# A nanobody against a toxin from Desulfuromonadia

The target, a Desulfuromonadia toxin or one domain of it: MQEFHYFPTPNFAARLSKIEKHDPPGHARILGVIDRLLKNPGDADGWMHGAFQGRLKKYVGRRDYRLIYHWCELCRKEGKKFEDKCGFCQQVQDNSVVFFEIYHKNEANRI

The starting nanobody, numbered sequentially: EVQLVESGGGVVQPGGSLRLSCVASRIDYSLEFIAWYRQTPGNQRDWLATIFYNGITNYADSVKGRFTVSRDNAKNTVYLQMNSLRPEDTALYYCRDLENEYWGQGTLVTVSS

This is the structural model for those sequences.
């Protein structure tokens, strides 16, 4: 089974580490969703608006958390739409997934 | 207000084919970001395939190579072509608009020997 390469931004990695400390069950659910997206990045729940406009979102659990990510093949077909936001574009293959942010449903106004 | 309408379901023997259609209730509503799901009784909806506005597609492993999602912009219609159907493909099939999170009502596919 082909998996996509995992590329967390520094912000994503920091958020994930925080969640591990403060909500270990939520962290475990997030890891499960990451694994699923690395197998099938097109299994999105929609687009983001605002600061992350046009990047993909995926709900975690009963929508406790939201993951913001993008699929590099899609980004490149869009003319490298997020090249200036990502930082990985020159280093990664099309079969890569970049993870930008995690937030809890109660933090939606921060995003 | 927009509703999605699936059609093309029916009864088919194993190894057969069906083509499902997904249309919007409004002619001016573009179907640019669409996913297909299926659901058996007592279970959550399973993701099958997504088609993006630029034509890129992605498939679940369970249907890869057998199912093809496509879009006809002239007819404002998204299709799911299902080939080599198996009894385990029996389900209620839904399309979903991922831009605004609209769902269709579902169309039933029964694969029986």
């Amino acid at each position: 089974m082909q998996e996509f390469h995992y590329f967390p931004t520094p912000n994503f990695a920091a958020r994930l580490s925080k969640i591990e400390k403060h909500d270990p069950p939520g962290h475990a659910r997030i890891l499960g969703v990451i694994d699923r997206l690395l197998k099938n990045p097109g299994d999105a729940d929609g687009w983001m608006h605002g600061a992350f406009q046009g990047r993909l979102k995926k709900y975690v659990g009963r929508r406790d958390y939201r993951l913001i990510y993008h699929w590099c093949e899609l980004c490149r077909k869009e003319g490298k739409k997020f090249e200036d936001k990502c930082g990985f574009c020159q280093q990664v293959q099309d079969n890569s997934v970049v993870f930008f942010e995690i937030y809890h449903k109660n933090e939606a106004n921060r995003i | 207000e927009v509703q999605l309408v699936e059609s093309g379901g029916g009864v088919v023997q194993p190894g057969g084919s069906l083509r499902l259609s997904c249309v919007a209730s409004r002619i001016d509503y573009s179907l640019e970001f669409i996913a297909w799901y299926r659901q058996t009784p007592g279970n959550q909806r399973d993701w099958l395939a997504t088609i993006f506005y630029n034509g890129i597609t992605n498939y679940a492993d369970s249907v890869k190579g057998r199912f093809t999602v496509s879009r006809d912009n002239a007819k404002n219609t998204v299709y799911l072509q299902m080939n080599s159907l198996r009894p385990e493909d029996t389900a209620l099939y839904y399309c979903r608009d991922l831009e605004n999170e609209y769902w269709g009502q579902g169309t039933l596919v029964t694969v029986s020997s």

Every structure and binding outcome here came from computation, and nothing was measured.

## CDR2 and the edge of CDR3

We began with p.Thr57Ser/p.Leu98Tyr, and predicted affinity fell far below that of the starting design, our running best. The binder's Thr57 in CDR2 had only grazed target Trp71, and its Leu98 in CDR3 had brushed the target from Ala44 to Trp47. The mutant could not be placed reliably, and such faint contacts did not explain why.

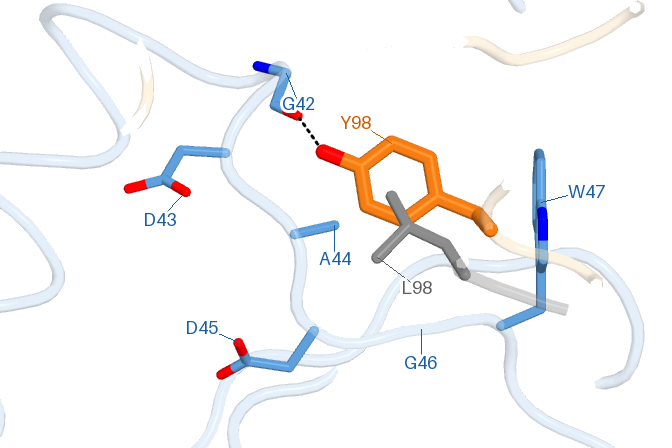
p.Leu98Tyr near target Ala44 to Trp47, with the old side chain gray, the new one orange and the target's residues blue. Here and below, any dashes link polar atoms that lie close in one sampled model; only those that persist from model to model count as bonds in the text.

With p.Phe52Tyr/p.Asn54Lys, the modelled interaction got much weaker. Both positions lay in CDR2, where Phe52 had rested against the target's Gly42, Trp47, Leu56, Trp71 and Leu74, and Asn54 had skimmed its Leu74, Lys77 and Glu78. A hydroxyl may have been unwelcome in the greasy patch around Phe52, but with two substitutions and no dependable pose, neither could be singled out.

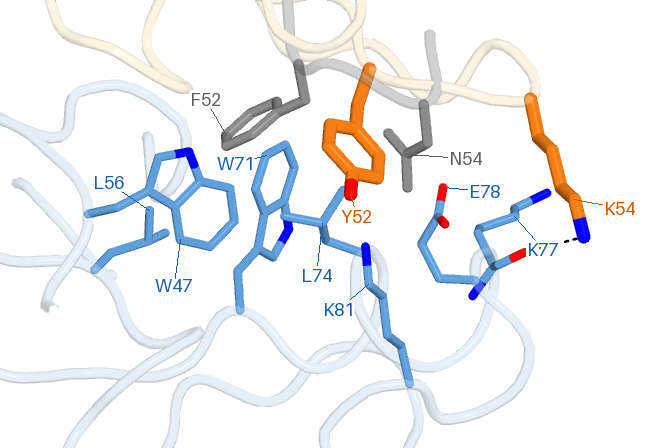
p.Phe52Tyr/p.Asn54Lys beside target Trp47, Trp71, Leu74 and Glu78.

The mutant p.Asn54Gln/p.Glu99Leu scored far below the running best in prediction, and its placement was uncertain. Glutamine lengthened a side chain that had hardly reached the target. In CDR3, leucine could not replace the hydrogen bond from Glu99 to target Trp47, which offered one possible explanation.

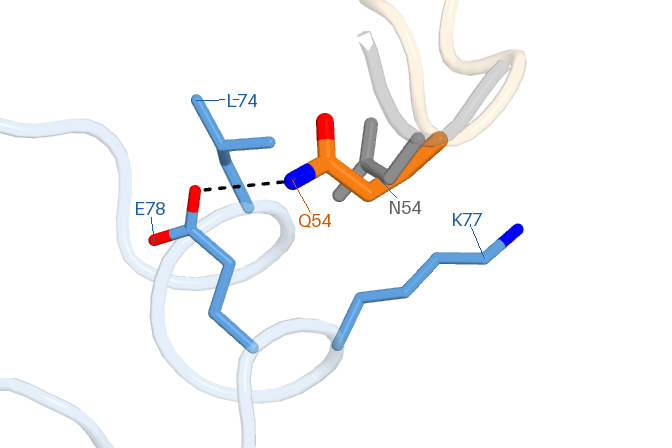
p.Asn54Gln beside target Leu74, Lys77 and Glu78.

For p.Asn54Asp alone, the predicted effect was negative. Aspartate kept the size of asparagine but brought a negative charge toward the target helix carrying Leu74, Lys77 and Glu78. Perhaps repulsion from Glu78 outweighed attraction to Lys77, though the model was too uncertain to show it.

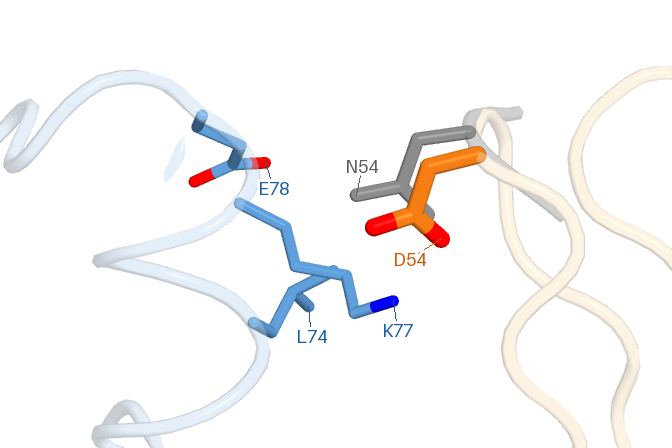
p.Asn54Asp near target Leu74, Lys77 and Glu78.

Next came p.Phe52Leu, and predicted affinity dropped sharply, with no trustworthy pose. Leucine was still hydrophobic, so greasiness alone seemed insufficient. The flat ring probably fitted against the target's Trp47 and Trp71 in a way that a branched chain could not.

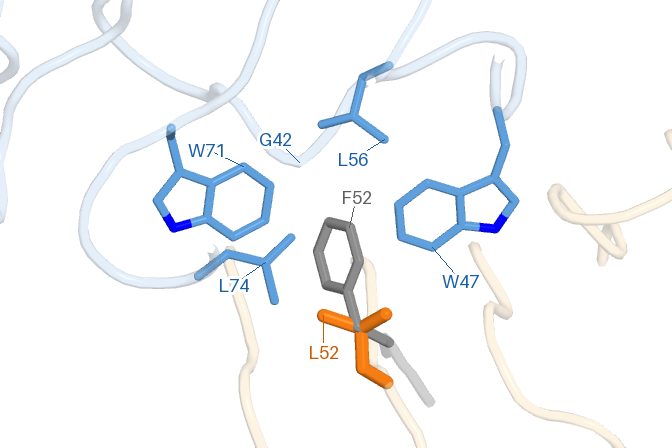
p.Phe52Leu among target Trp47, Leu56, Trp71 and Leu74.

The reverse exchange in CDR3, p.Leu98Phe, made the modelled interaction far weaker and left the binder's placement in doubt. Leu98 had only lightly touched target Ala44 to Trp47. Both aromatic replacements had now accompanied large losses, suggesting little room for a ring there.

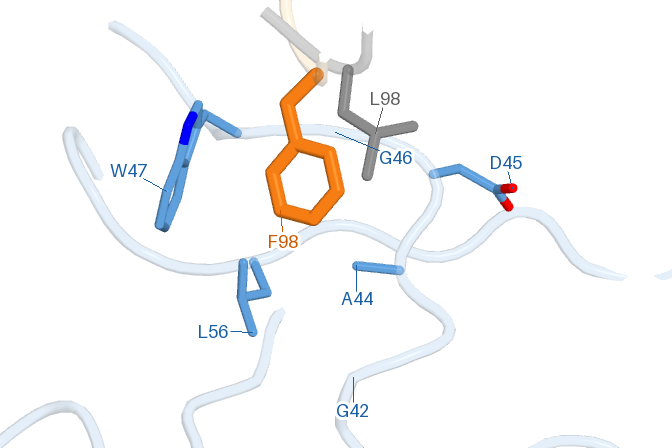
p.Leu98Phe beside target Ala44, Asp45, Gly46 and Trp47.

## The target's Asn40 loop and the neighboring hydrophobic patch

With p.Asn58Asp in CDR2, predicted affinity rose, and this mutant became the running best. Asn58 had hydrogen-bonded to the backbone of target Gly42 and leaned on Gly42 and Trp71. Aspartate kept all of that and also met target Asn40, forming a hydrogen bond with it. The backbone of binder Tyr59 bonded to Asn40 too, while Phe52 lost touch with target Leu56. A carboxylate is a strong hydrogen-bond acceptor, and it plausibly anchored this loop more firmly.

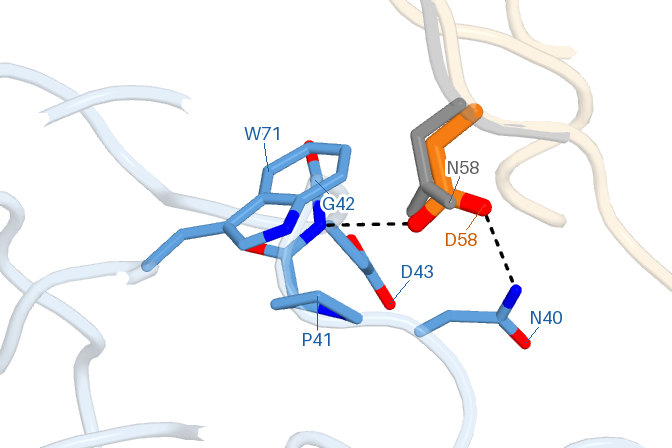
p.Asn58Asp with target Asn40, Gly42 and Trp71.

On that background, p.Phe33Ala/p.Ile56Val had a positive predicted effect, and both substitutions were carried forward. In CDR1, Phe33 had covered target Gly46, Trp47 and Leu56, whereas alanine made no lasting contact. In CDR2, Val56 kept isoleucine's contacts with target Trp71, Leu74 and Lys77, but not Glu73.

Elsewhere, binder Arg96 traded its salt bridge with target Asp45 for a hydrogen bond to that residue's backbone. Binder Phe52 left target Gly42, and Glu99 lost its bond to target Trp47. These mostly lost contacts did not explain the gain, and neither substitution could be credited alone.

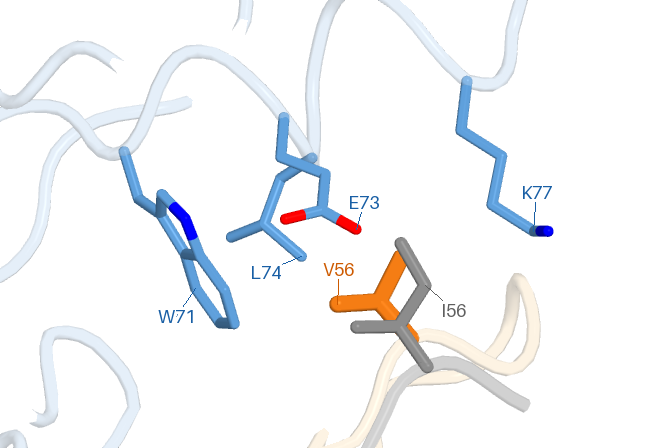
p.Ile56Val against target Trp71, Glu73, Leu74 and Lys77.

The substitution p.Phe52Lys scored far below the new running best in the model, with no credible pose. The ring had been lying against target Trp47, Trp71 and Leu74. Lysine lacked that flat surface, and burying its charge there would probably have been costly.

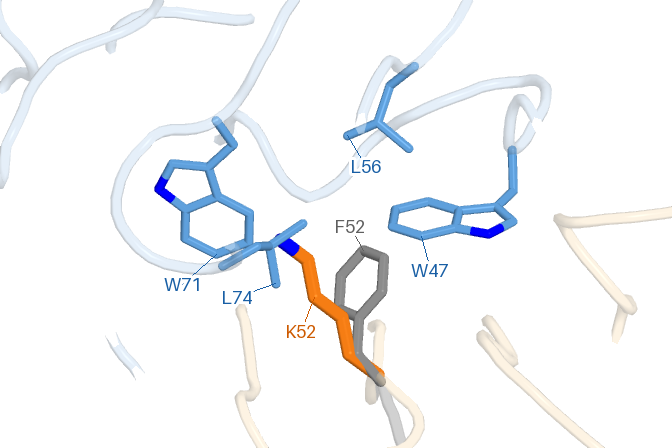
p.Phe52Lys laid onto the earlier design's pose, among target Trp47, Trp71 and Leu74.

When p.Asn54Arg/p.Val56Asp was tried, predicted affinity fell steeply and the binding geometry became unclear. By now, Asn54 had been hydrogen-bonding to the backbone of target Leu74 and touching Lys77 and Glu78. Val56 had sat against target Trp71, Leu74 and Lys77, a largely nonpolar setting for an aspartate. Either new charge could have been responsible.

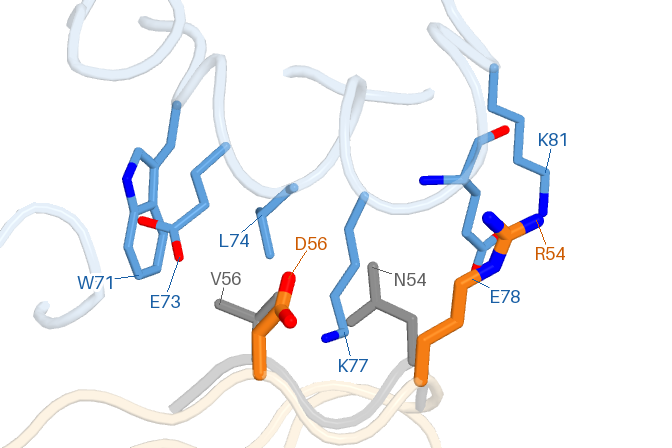
p.Asn54Arg/p.Val56Asp laid onto the earlier design's pose, near target Trp71, Leu74, Lys77 and Glu78.

For p.Phe52Trp/p.Asp58Thr, the predicted effect was strongly negative. Trp52 touched target Leu56 and Leu74 but neither of the target tryptophans that phenylalanine had reached. Thr58 kept only the contact with target Trp71, and the hydrogen bonds from binder positions 50, 58 and 59 to target Asn40 and Gly42 all disappeared. Binder Val56 also left Trp71. A new bond from binder Tyr37 to target Asp43 and a restored salt bridge from Arg96 to target Asp45 apparently did not compensate.

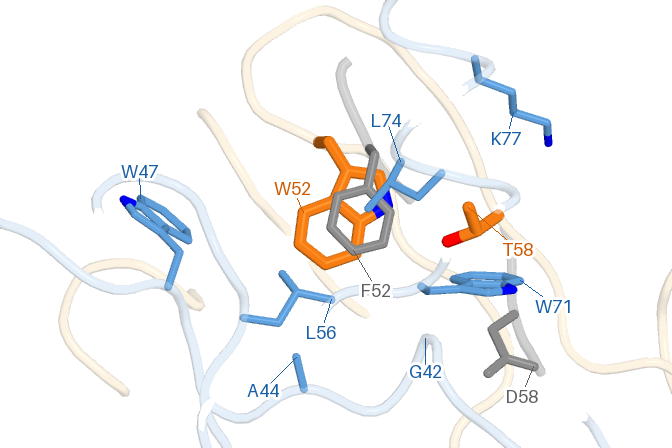
p.Phe52Trp/p.Asp58Thr near target Gly42, Trp47, Leu56, Trp71 and Leu74.

The pair p.Thr50Gly/p.Glu99Leu left the modelled interaction much weaker, without a reliable pose. Glycine removed the CDR2 side chain that had hydrogen-bonded to the backbone of target Gly42. Glu99 was by then only brushing target Trp47 and His49, but leucine there had accompanied a large loss before, so the cause stayed ambiguous.

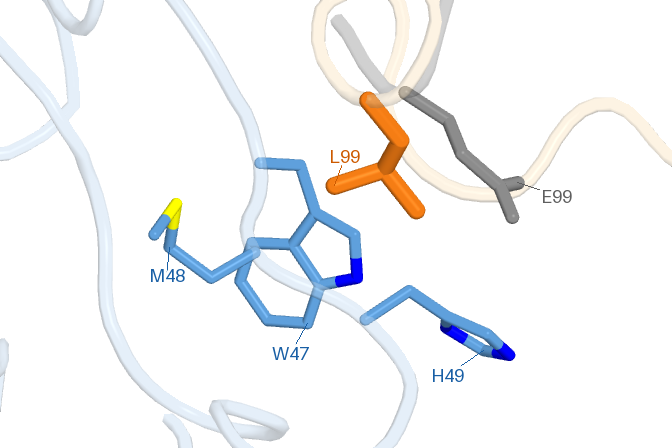
p.Glu99Leu laid onto the earlier design's pose, beside target Trp47 and His49.

Taken by itself, p.Phe52Trp lowered predicted affinity greatly, and the complex could not be modelled with confidence. Tryptophan was therefore harmful even with Asp58 intact. Its double ring may have been too large for the space between target Trp47, Trp71 and Leu74.

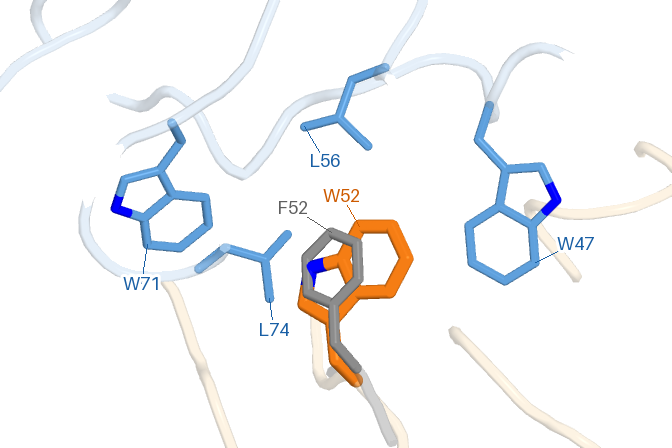
p.Phe52Trp among target Trp47, Leu56, Trp71 and Leu74.

The single substitution p.Asp58Ser came out far below the running best in prediction. Serine kept the hydrogen bond to the backbone of target Gly42, but lost the bond to Asn40 and the close fit against the loop and Trp71. Binder Tyr59 let go of Asn40 as well. Like threonine, serine seemed unable to engage Asn40 and Gly42 together.

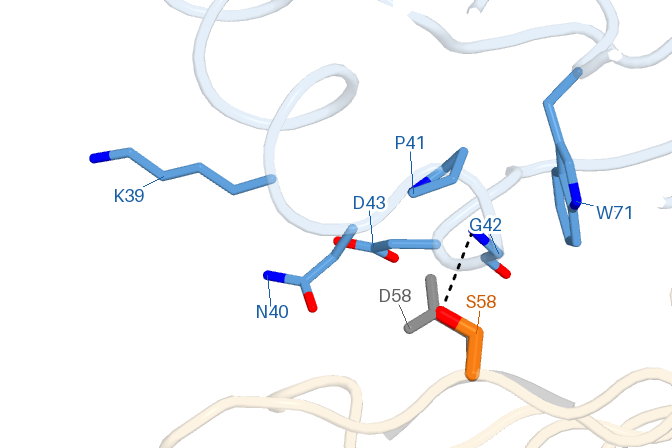
p.Asp58Ser with target Asn40, Gly42 and Trp71.

## CDR2 against the target helix

With p.Asn54Val, the modelled interaction got stronger, and we carried the valine forward. It gave up asparagine's hydrogen bond to the backbone of target Leu74 but stayed against Lys77 and Glu78. Binder Thr50 now also pressed against target Gly42, and Val56 reached target Glu73. A compact, uncharged side chain may have suited the nonpolar stems of Lys77 and Glu78 and let CDR2 settle closer.

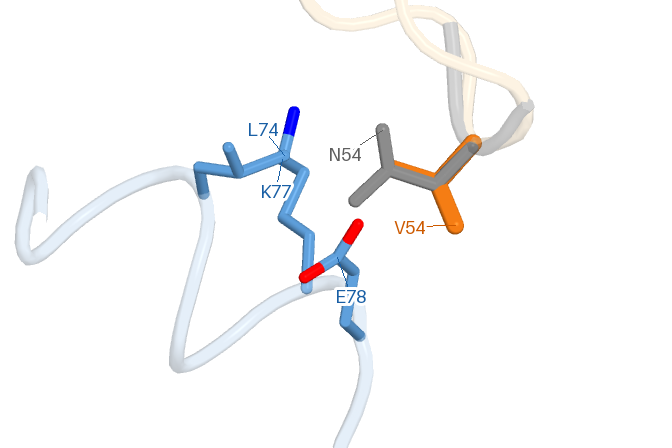
p.Asn54Val against target Leu74, Lys77 and Glu78.

Valine two positions earlier, p.Phe52Val, had a large negative predicted effect. In the running best, the ring had again spanned target Gly42, Trp47, Leu56, Trp71 and Leu74, and valine reached only Leu74. Binder Val56 also lost target Glu73, and Glu99 bonded to target His49 through its backbone instead of its side chain. CDR3 gained contact with target Asp45 and a backbone bond to target Trp47, which seemingly could not make up for the underfilled patch.

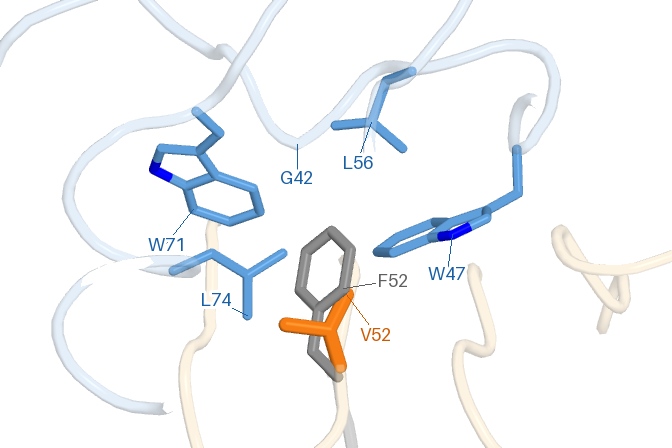
p.Phe52Val among target Gly42, Trp47, Leu56, Trp71 and Leu74.

## CDR3 and the target's Asp45 to His49

After p.Glu99Gln, predicted affinity fell a long way, and no dependable pose emerged. Glu99 had been hydrogen-bonding to target His49. Glutamine has nearly the same shape and can still form hydrogen bonds, so the negative charge probably mattered.

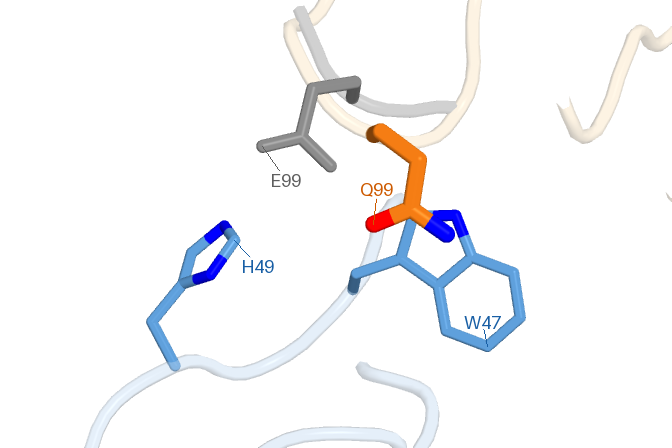
p.Glu99Gln laid onto the earlier design's pose, beside target Trp47 and His49.

With p.Arg96Gln/p.Glu99Thr, the modelled interaction was much weaker and the binder's position unresolved. Arg96 had bonded to the backbone of target Asp45, and Glu99 to target His49. Both replacements were shorter and neutral, so either might have lost its partner.

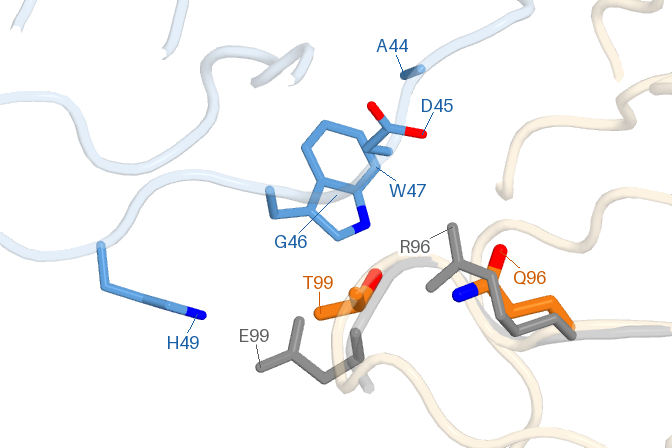
p.Arg96Gln/p.Glu99Thr laid onto the earlier design's pose, near target Asp45, Trp47 and His49.

## The whole interface

The best design overall carried p.Phe33Ala/p.Asn54Val/p.Ile56Val/p.Asn58Asp. Its predicted affinity was far above the starting design's, and its interface was modelled with confidence.

Its sequence: EVQLVESGGGVVQPGGSLRLSCVASRIDYSLEAIAWYRQTPGNQRDWLATIFYVGVTDYADSVKGRFTVSRDNAKNTVYLQMNSLRPEDTALYYCRDLENEYWGQGTLVTVSS

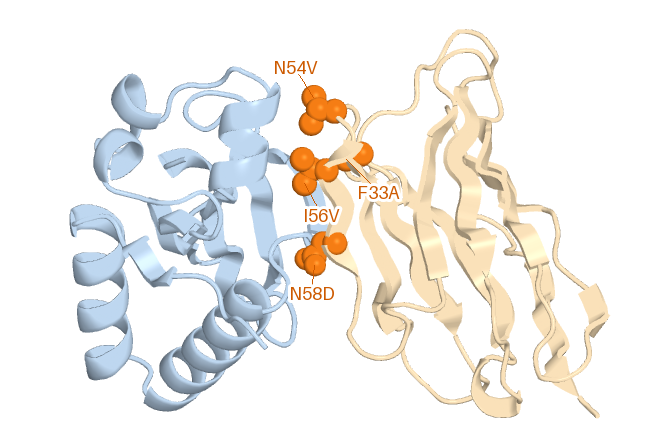
The final complex, with the target pale blue, the binder pale orange and side chains that differ from the start as orange spheres.

So what did this target want? The predictions favored phenylalanine at binder position 52, against the target's Trp47, Leu56, Trp71 and Leu74. Smaller, larger and charged replacements all fared far worse. They favored aspartate at 58, holding the target's Asn40 and Gly42 alongside the binder's Thr50, Tyr59 backbone and framework Trp47. Against the target helix, they favored compact valines at 54 and 56, the latter introduced together with alanine at 33.

In CDR3, the predictions favored keeping Glu99 for target His49 and Leu98 beside target Ala44. Binder Arg96 bonded to the backbone of target Asp45 but was never changed alone, while the untested Glu101 met target Tyr59 and Arg63. The predictions argued against rings at 98, short hydroxyl side chains at 58, aspartate at 54 and losing the charge at 99.